Scientist: How can a small protein grip a surface where greasy side chains lie among charged ones? That is the problem at this largely helical site on anti-sigma F factor from Sphingomonadales, since covering a charge without giving it a partner usually costs energy.

The target is: MAEPAVFSCAARLEEVERLAAHLRRCGAALHVDNVAMIDLELALVEAANNIVLHGYAGRGDGTIGLTVDRLGDVLIMELRDGGVPIPSSVLSAHLPPSLDAESGRGIAIIRSCIDEVGYSQEGGVNVLRLAKHLPKPPAA

The starting minibinder is: MRPMTKAEQSPYDTLTDPSFYDNWTADEIRQLLAALKQVLQYSEFYAHLYNIVKEPLEEIIREKEQ

Folding the sequences together gives this model.
Amino acid sequence: MAEPAVFSCAARLEEVERLAAHLRRCGAALHVDNVAMIDLELALVEAANNIVLHGYAGRGDGTIGLTVDRLGDVLIMELRDGGVPIPSSVLSAHLPPSLDAESGRGIAIIRSCIDEVGYSQEGGVNVLRLAKHLPKPPAA
Amino acid sequence: MRPMTKAEQSPYDTLTDPSFYDNWTADEIRQLLAALKQVLQYSEFYAHLYNIVKEPLEEIIREKEQ
């Protein structure tokens, strides 16, 4: 049994496709249905774009790491970055109307495509955990 | 609005491919459109996504209801 490897790319918007391609490869190997894959890709792209634009403020000198794993009927993506941590108020509540609603709405959209969101710092690295409960195969 | 990246484009390509919906009913596609419409108010990205996929999905619905 292979350990999940961290796939990394430069923290640039044009490099996010490499994360998305890795997710598709993992999803195929983990037998994730194509409807769930759309939700996972939308959530991944939104999360990765937020890390680039807000965590690194558009600087291209950092990295984003991705792991994809399946534990039973739960697909887990973890995004790792060394940028500025996303404020907990953005992760746990909607932005006030007077702020940039794009960032707050982006987090809300991630939650609608994803069942569980976790955010922590591990040794100075931000870790964003996105979990989606996969549907059971239909009964034959 | 900046040009879409490959990562942003790929879900559009999948969502507009008629073969993706071979086992879907027209009503299920309408539910997807309604869900996408609900998210468009949260960002210009999702508004653009909806604008790109709306007409192709409506055409697929029409073909299924012929």

Colleague: Every structure and outcome here comes from a computer prediction, with no measurement behind it. Each mutant is compared with the reference, meaning the best design so far.

Scientist: What does P11I do in the binder's first helix?

Colleague: Predicted affinity rises sharply. Pro11 lies against target Leu42, whereas Ile11 meets target Glu41. The whole binder shifts, bringing its Trp24 onto target Ile38 and breaking its Glu8 hydrogen bond to target Asn49. Isoleucine restores a backbone NH and offers a branched surface, which may seat the helix better. This mutant becomes the reference.

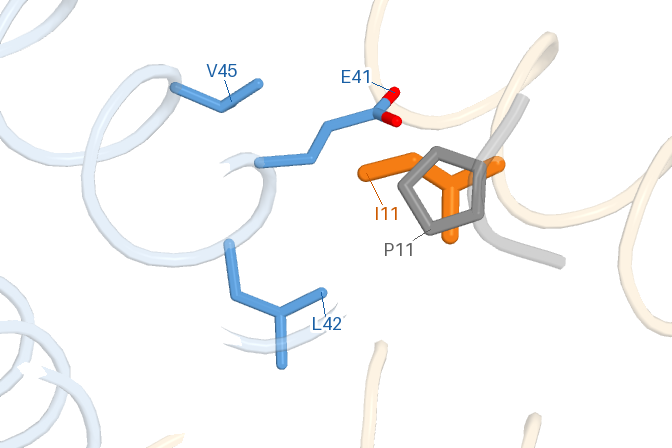
P11I beside target Glu41, Leu42 and Val45, with the old side chain gray, the new one orange and target residues blue. These views use one predicted model apiece and draw its polar contacts as dashes; some don't hold up in repeat predictions, and the text doesn't count them.

Scientist: And I11F, with W24F in a loop?

Colleague: That mutant is predicted to bind far more weakly. Phe11 reaches target Ile38 and Leu42 as well as Glu41, while Phe24 keeps target Asn34 but loses Ile38. Touching more residues need not mean fitting better, though this pair alone cannot assign the blame.

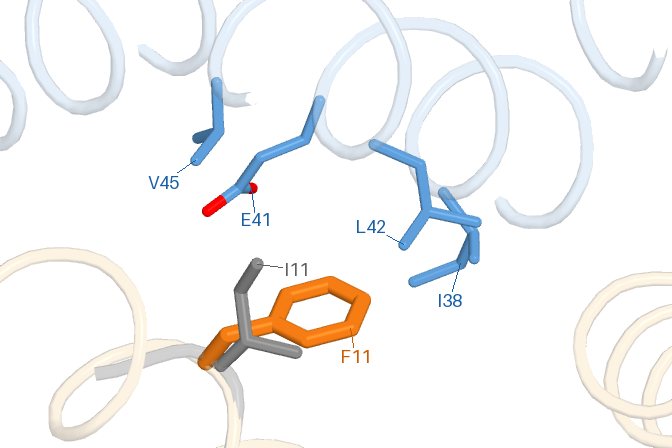
I11F with target Ile38, Glu41, Leu42 and Val45.

Scientist: What about R2H near the N terminus and Y42E in the third helix?

Colleague: Predicted binding is greatly reduced, and the binder has no reliable placement. In the reference, its Arg2 forms a salt bridge with target Glu102, and its Tyr42 covers target Ala108 and Ile109. Losing the charge pair could hurt, as could putting a carboxylate on that nonpolar patch.

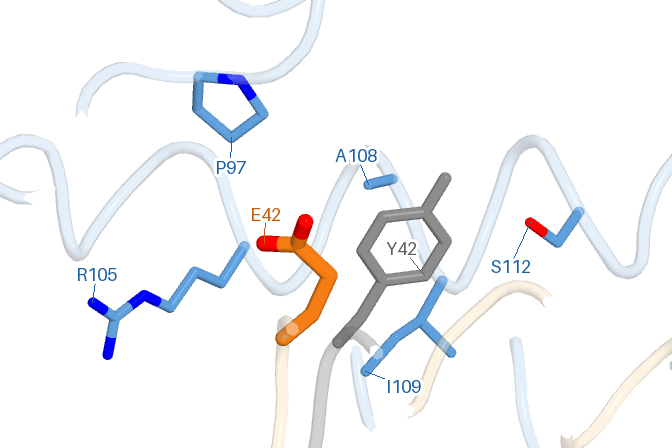
Y42E with target Pro97, Arg105, Ala108, Ile109 and Ser112.

Scientist: How does L15Y in the first helix fare with E28D in the third?

Colleague: The predicted effect is strongly negative. Binder Leu15 only grazes target Ile38, while binder Glu28 hydrogen-bonds to target Asn34 and rests against it and Val35. The mutant's position is too uncertain to say what either new side chain does.

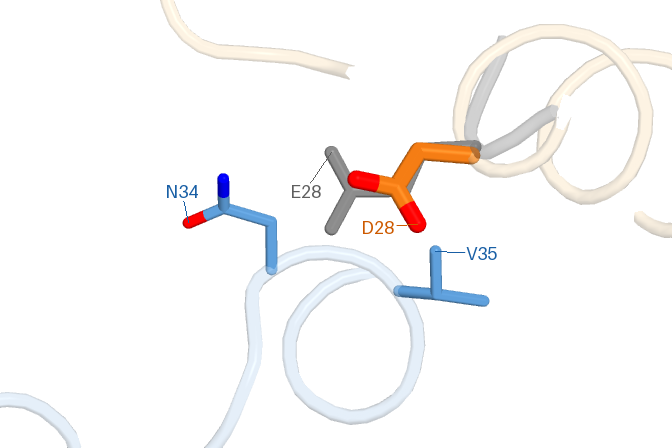
E28D, from the paired replacements, with target Asn34 and Val35.

Scientist: And E28D alone?

Colleague: Predicted affinity falls steeply here too. Asp28 still touches target Val35 but loses Asn34, hydrogen bond included. The charge is the same, so the likely problem is reach: aspartate is one methylene shorter.

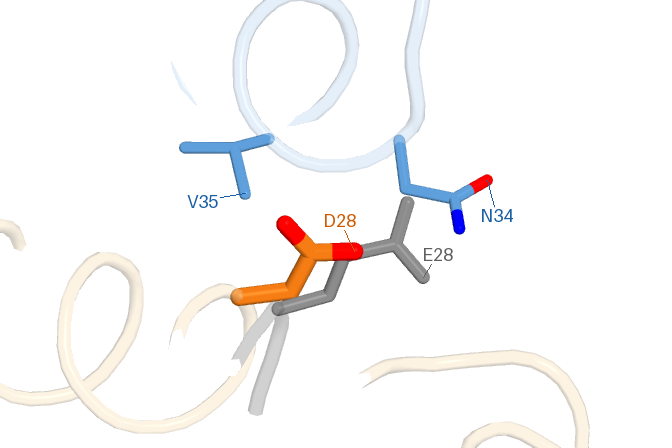
E28D with target Asn34 and Val35.

Scientist: What happens with W24T plus Q31A in the third helix?

Colleague: The pair is predicted to impair binding severely. Thr24 merely brushes target Asn34 and Val35, without tryptophan's contact with Ile38, and Ala31 gives up glutamine's contact with target Val35. Binder Glu28 also loses target Asn34. The smaller side chains seem to leave this stretch poorly covered.

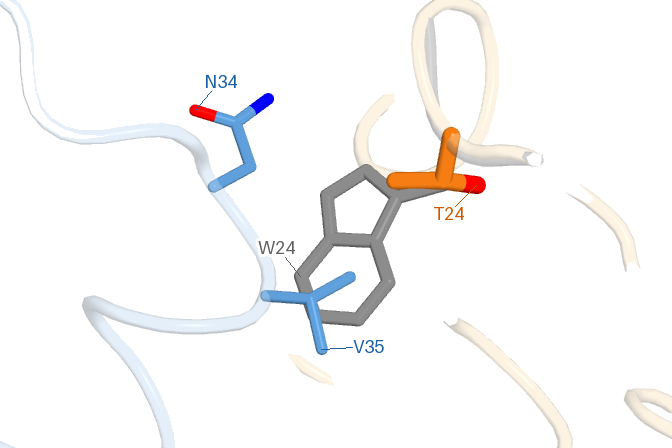
W24T near target Asn34 and Val35, with the old binder laid onto the new pose.

Scientist: What about K6G in the first helix?

Colleague: Predicted binding is reduced. Lys6 lies against target Glu14, while Gly6 only skims target Glu17. Removing the side chain takes away contact surface and a positive charge near acidic residues, and glycine may also loosen the helix.

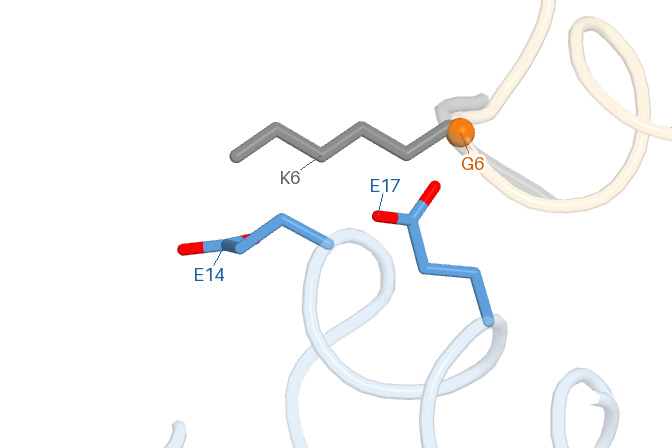
K6G with target Glu14 and Glu17.

Scientist: How does E28Q compare with the reference?

Colleague: It is predicted to bind much more weakly. Gln28 retains target Val35 but loses the hydrogen bond and packing with Asn34. Glutamine has glutamate's length and aspartate has its charge, so this position appears to need both together.

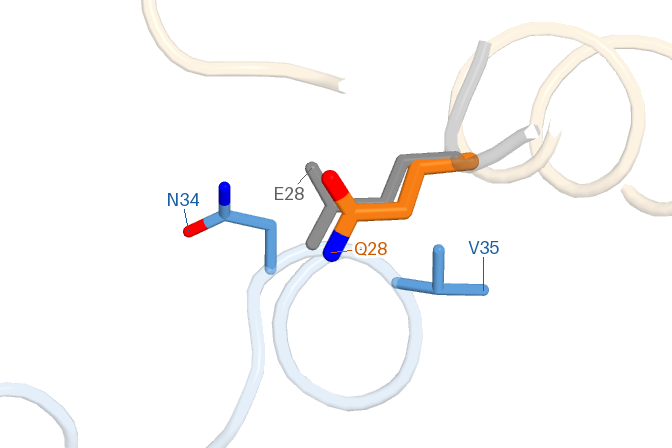
E28Q with target Asn34 and Val35.

Scientist: And W24F by itself?

Colleague: Predicted affinity falls. Phe24 keeps target Asn34 but loses Ile38, although binder Phe20 now meets that residue. The larger indole probably spans the patch better. The drop is milder than with I11F included, suggesting that Phe11 carries its own cost.

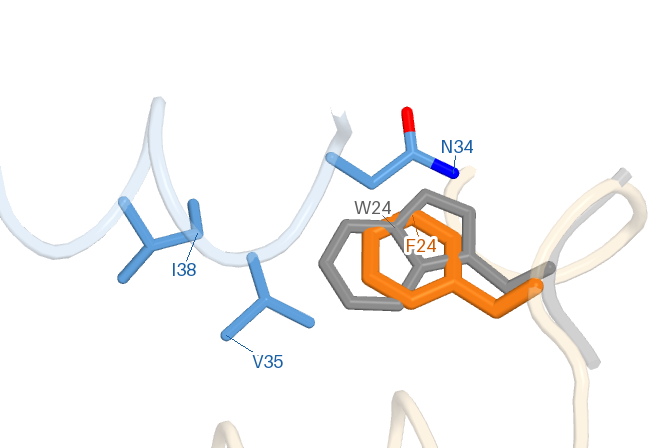
W24F with target Asn34, Val35 and Ile38.

Scientist: What do K6R and Q31W do together?

Colleague: Their predicted effect is strongly negative, and no dependable arrangement of the complex emerges. In the reference, Lys6 meets target Glu14 and Gln31 meets target Val35. Both replacements add bulk, but neither can be singled out.

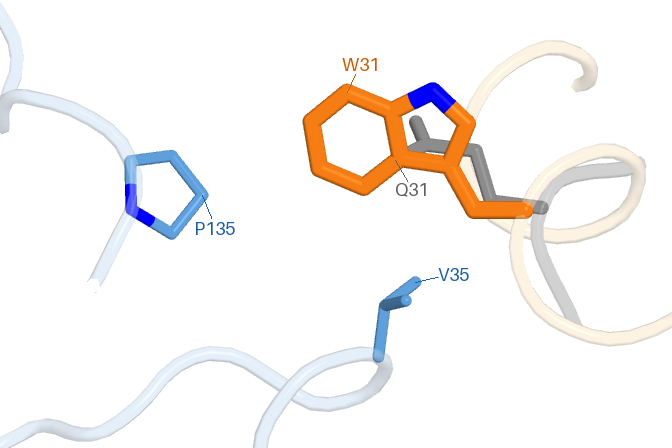
Q31W with target Val35 and Pro135.

Scientist: How about S10W in the first helix?

Colleague: Predicted affinity falls a long way. Ser10 hydrogen-bonds to target Glu17, and with Trp10 the binder cannot be placed with confidence. A large ring may simply not fit where the small hydroxyl sits.

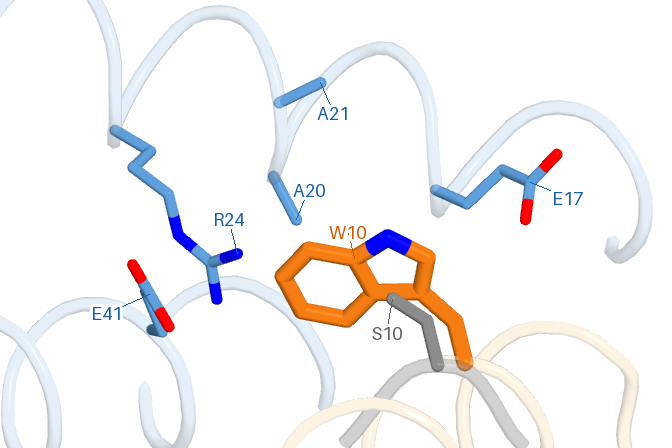
S10W with target Glu17, Ala20, Ala21, Arg24 and Glu41.

Scientist: And W24N combined with E28V?

Colleague: Predicted binding is heavily reduced. The original residues together cover target Asn34, Val35 and Ile38. The new contacts are uncertain, but asparagine lacks the broad ring and valine's side chain cannot hydrogen-bond, so both plausibly contribute.

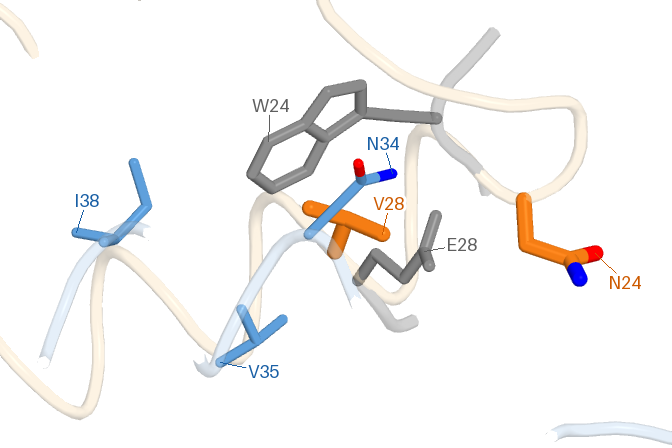
E28V and W24N near target Asn34, Val35 and Ile38, with the mutant laid onto the earlier design's pose.

Scientist: What does L36M do in the third helix?

Colleague: It is predicted to impair binding greatly. Leu36 makes only glancing contact with target Leu42, and Met36 has no consistent partner on the target. That small difference does not explain so large a loss.

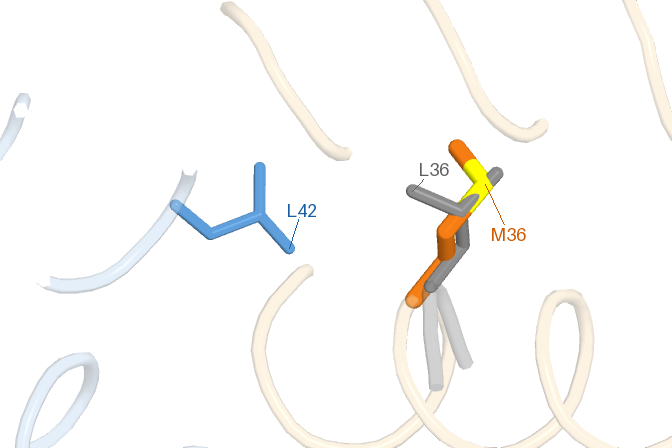
L36M with target Leu42.

Scientist: And A35R with L36R, in the same helix?

Colleague: This mutant is predicted to bind more tightly. Ala35 and Leu36 hardly reach the target, whereas both arginines form salt bridges with its Asp39. Arg35 also hydrogen-bonds to the backbone of target Ser112, and Arg36 lies along target Ile38 and Leu42. These gains seem to outweigh placing Arg35 near the target's positive Lys132. Both replacements enter the reference, with their separate shares unknown.

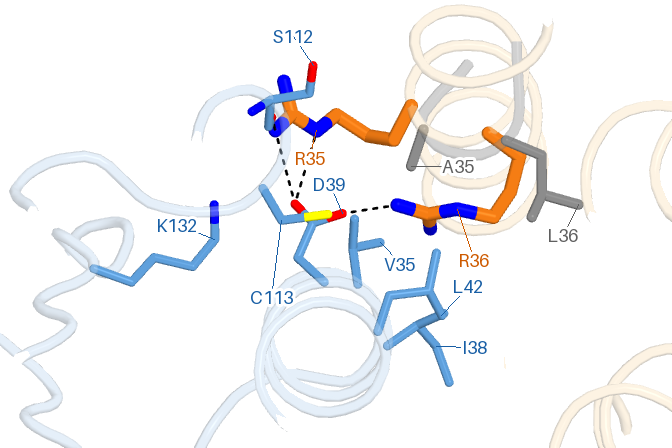
A35R and L36R with target residues including Ile38, Asp39, Leu42, Ser112 and Lys132.

Scientist: What follows from S10D and E28S on that background?

Colleague: The predicted effect is negative. Asp10 trades serine's hydrogen bond to target Glu17 for a probable repulsion between acids. Ser28 no longer holds target Asn34 or Val35. Either change could account for the decline.

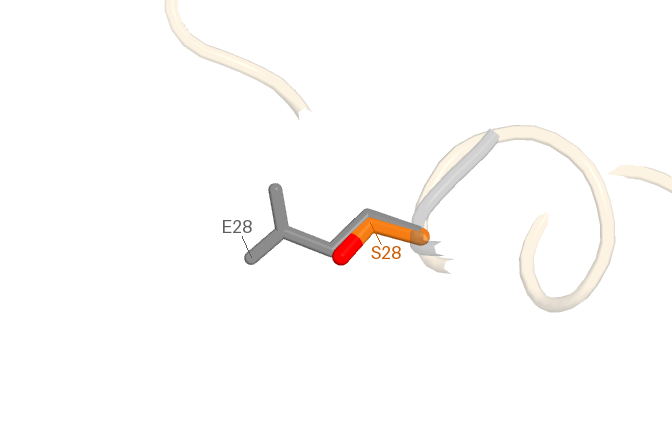
E28S with the old binder laid onto the new pose and no target residue close enough to draw.

Scientist: What about T14R in the first helix, together with R36L?

Colleague: Predicted binding is improved, and this becomes the reference. Thr14 has no lasting target contact, but Arg14 forms a salt bridge with target Glu41 and lies against target Arg24 despite their like charges. Restoring Leu36 gives up that position's contacts, while binder Arg35 keeps target Asp39 and adds Cys113. The new bridge may drive the gain, though neither replacement is seen alone.

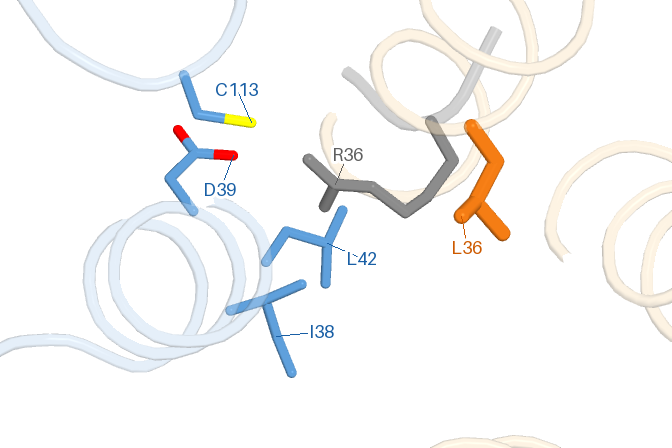
R36L with target Ile38, Asp39, Leu42 and Cys113.

Scientist: And the loop replacement N23T with E28I?

Colleague: Predicted affinity falls. Thr23 loses asparagine's faint contact with target Asn34. Ile28 scarcely reaches target Val35 and cannot supply the hydrogen bond to Asn34. That fits the other losses at binder position 28, although N23T may contribute.

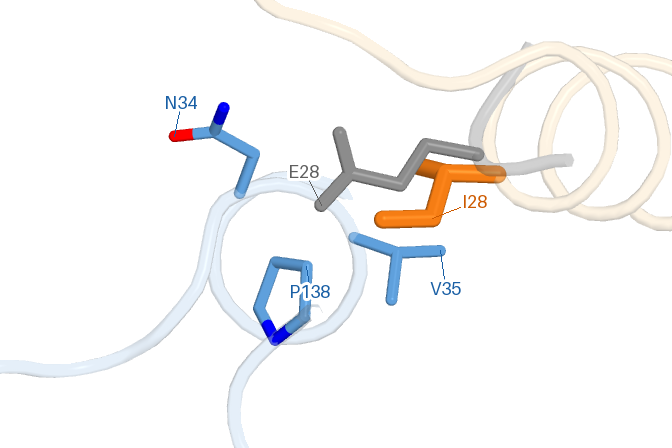
E28I with target Asn34, Val35 and Pro138.

Scientist: Which design comes out best overall?

Colleague: The one carrying P11I, T14R and A35R, with Leu36 as at the start. It is predicted to bind far more tightly than the starting design, with a confidently modelled interface.

Its sequence is: MRPMTKAEQSIYDRLTDPSFYDNWTADEIRQLLARLKQVLQYSEFYAHLYNIVKEPLEEIIREKEQ

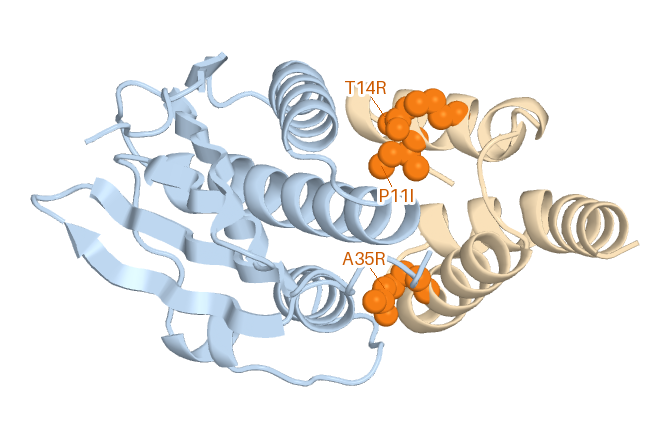
The whole final complex, with the target pale blue, the binder pale orange and side chains that differ from the start as orange spheres.

Scientist: So what does this target want from a binder?

Colleague: The predictions favor covered nonpolar patches, with long charged side chains reaching the polar groups nearby. In the binder's first helix, that means Ile11 against target Glu41, Lys6 beside target Glu14, and a small hydrogen-bonding Ser10 at target Glu17. Around target Asn34, Val35 and Ile38, they favor the broad ring of binder Trp24 and both the length and charge of binder Glu28.

The best design also pairs Arg14 and Arg35 with target Glu41 and Asp39, and covers target Ile109 with Val39, Tyr42 and Tyr46, though these residues' individual contributions are not isolated. The predictions argue against shrinking binder position 24, shortening or neutralizing 28, glycine at 6, a bulky ring at 10 and methionine at 36. Less certainly, because the evidence comes from paired replacements, they disfavor phenylalanine at 11 and acids facing target Glu17 or the nonpolar patch at Ile109.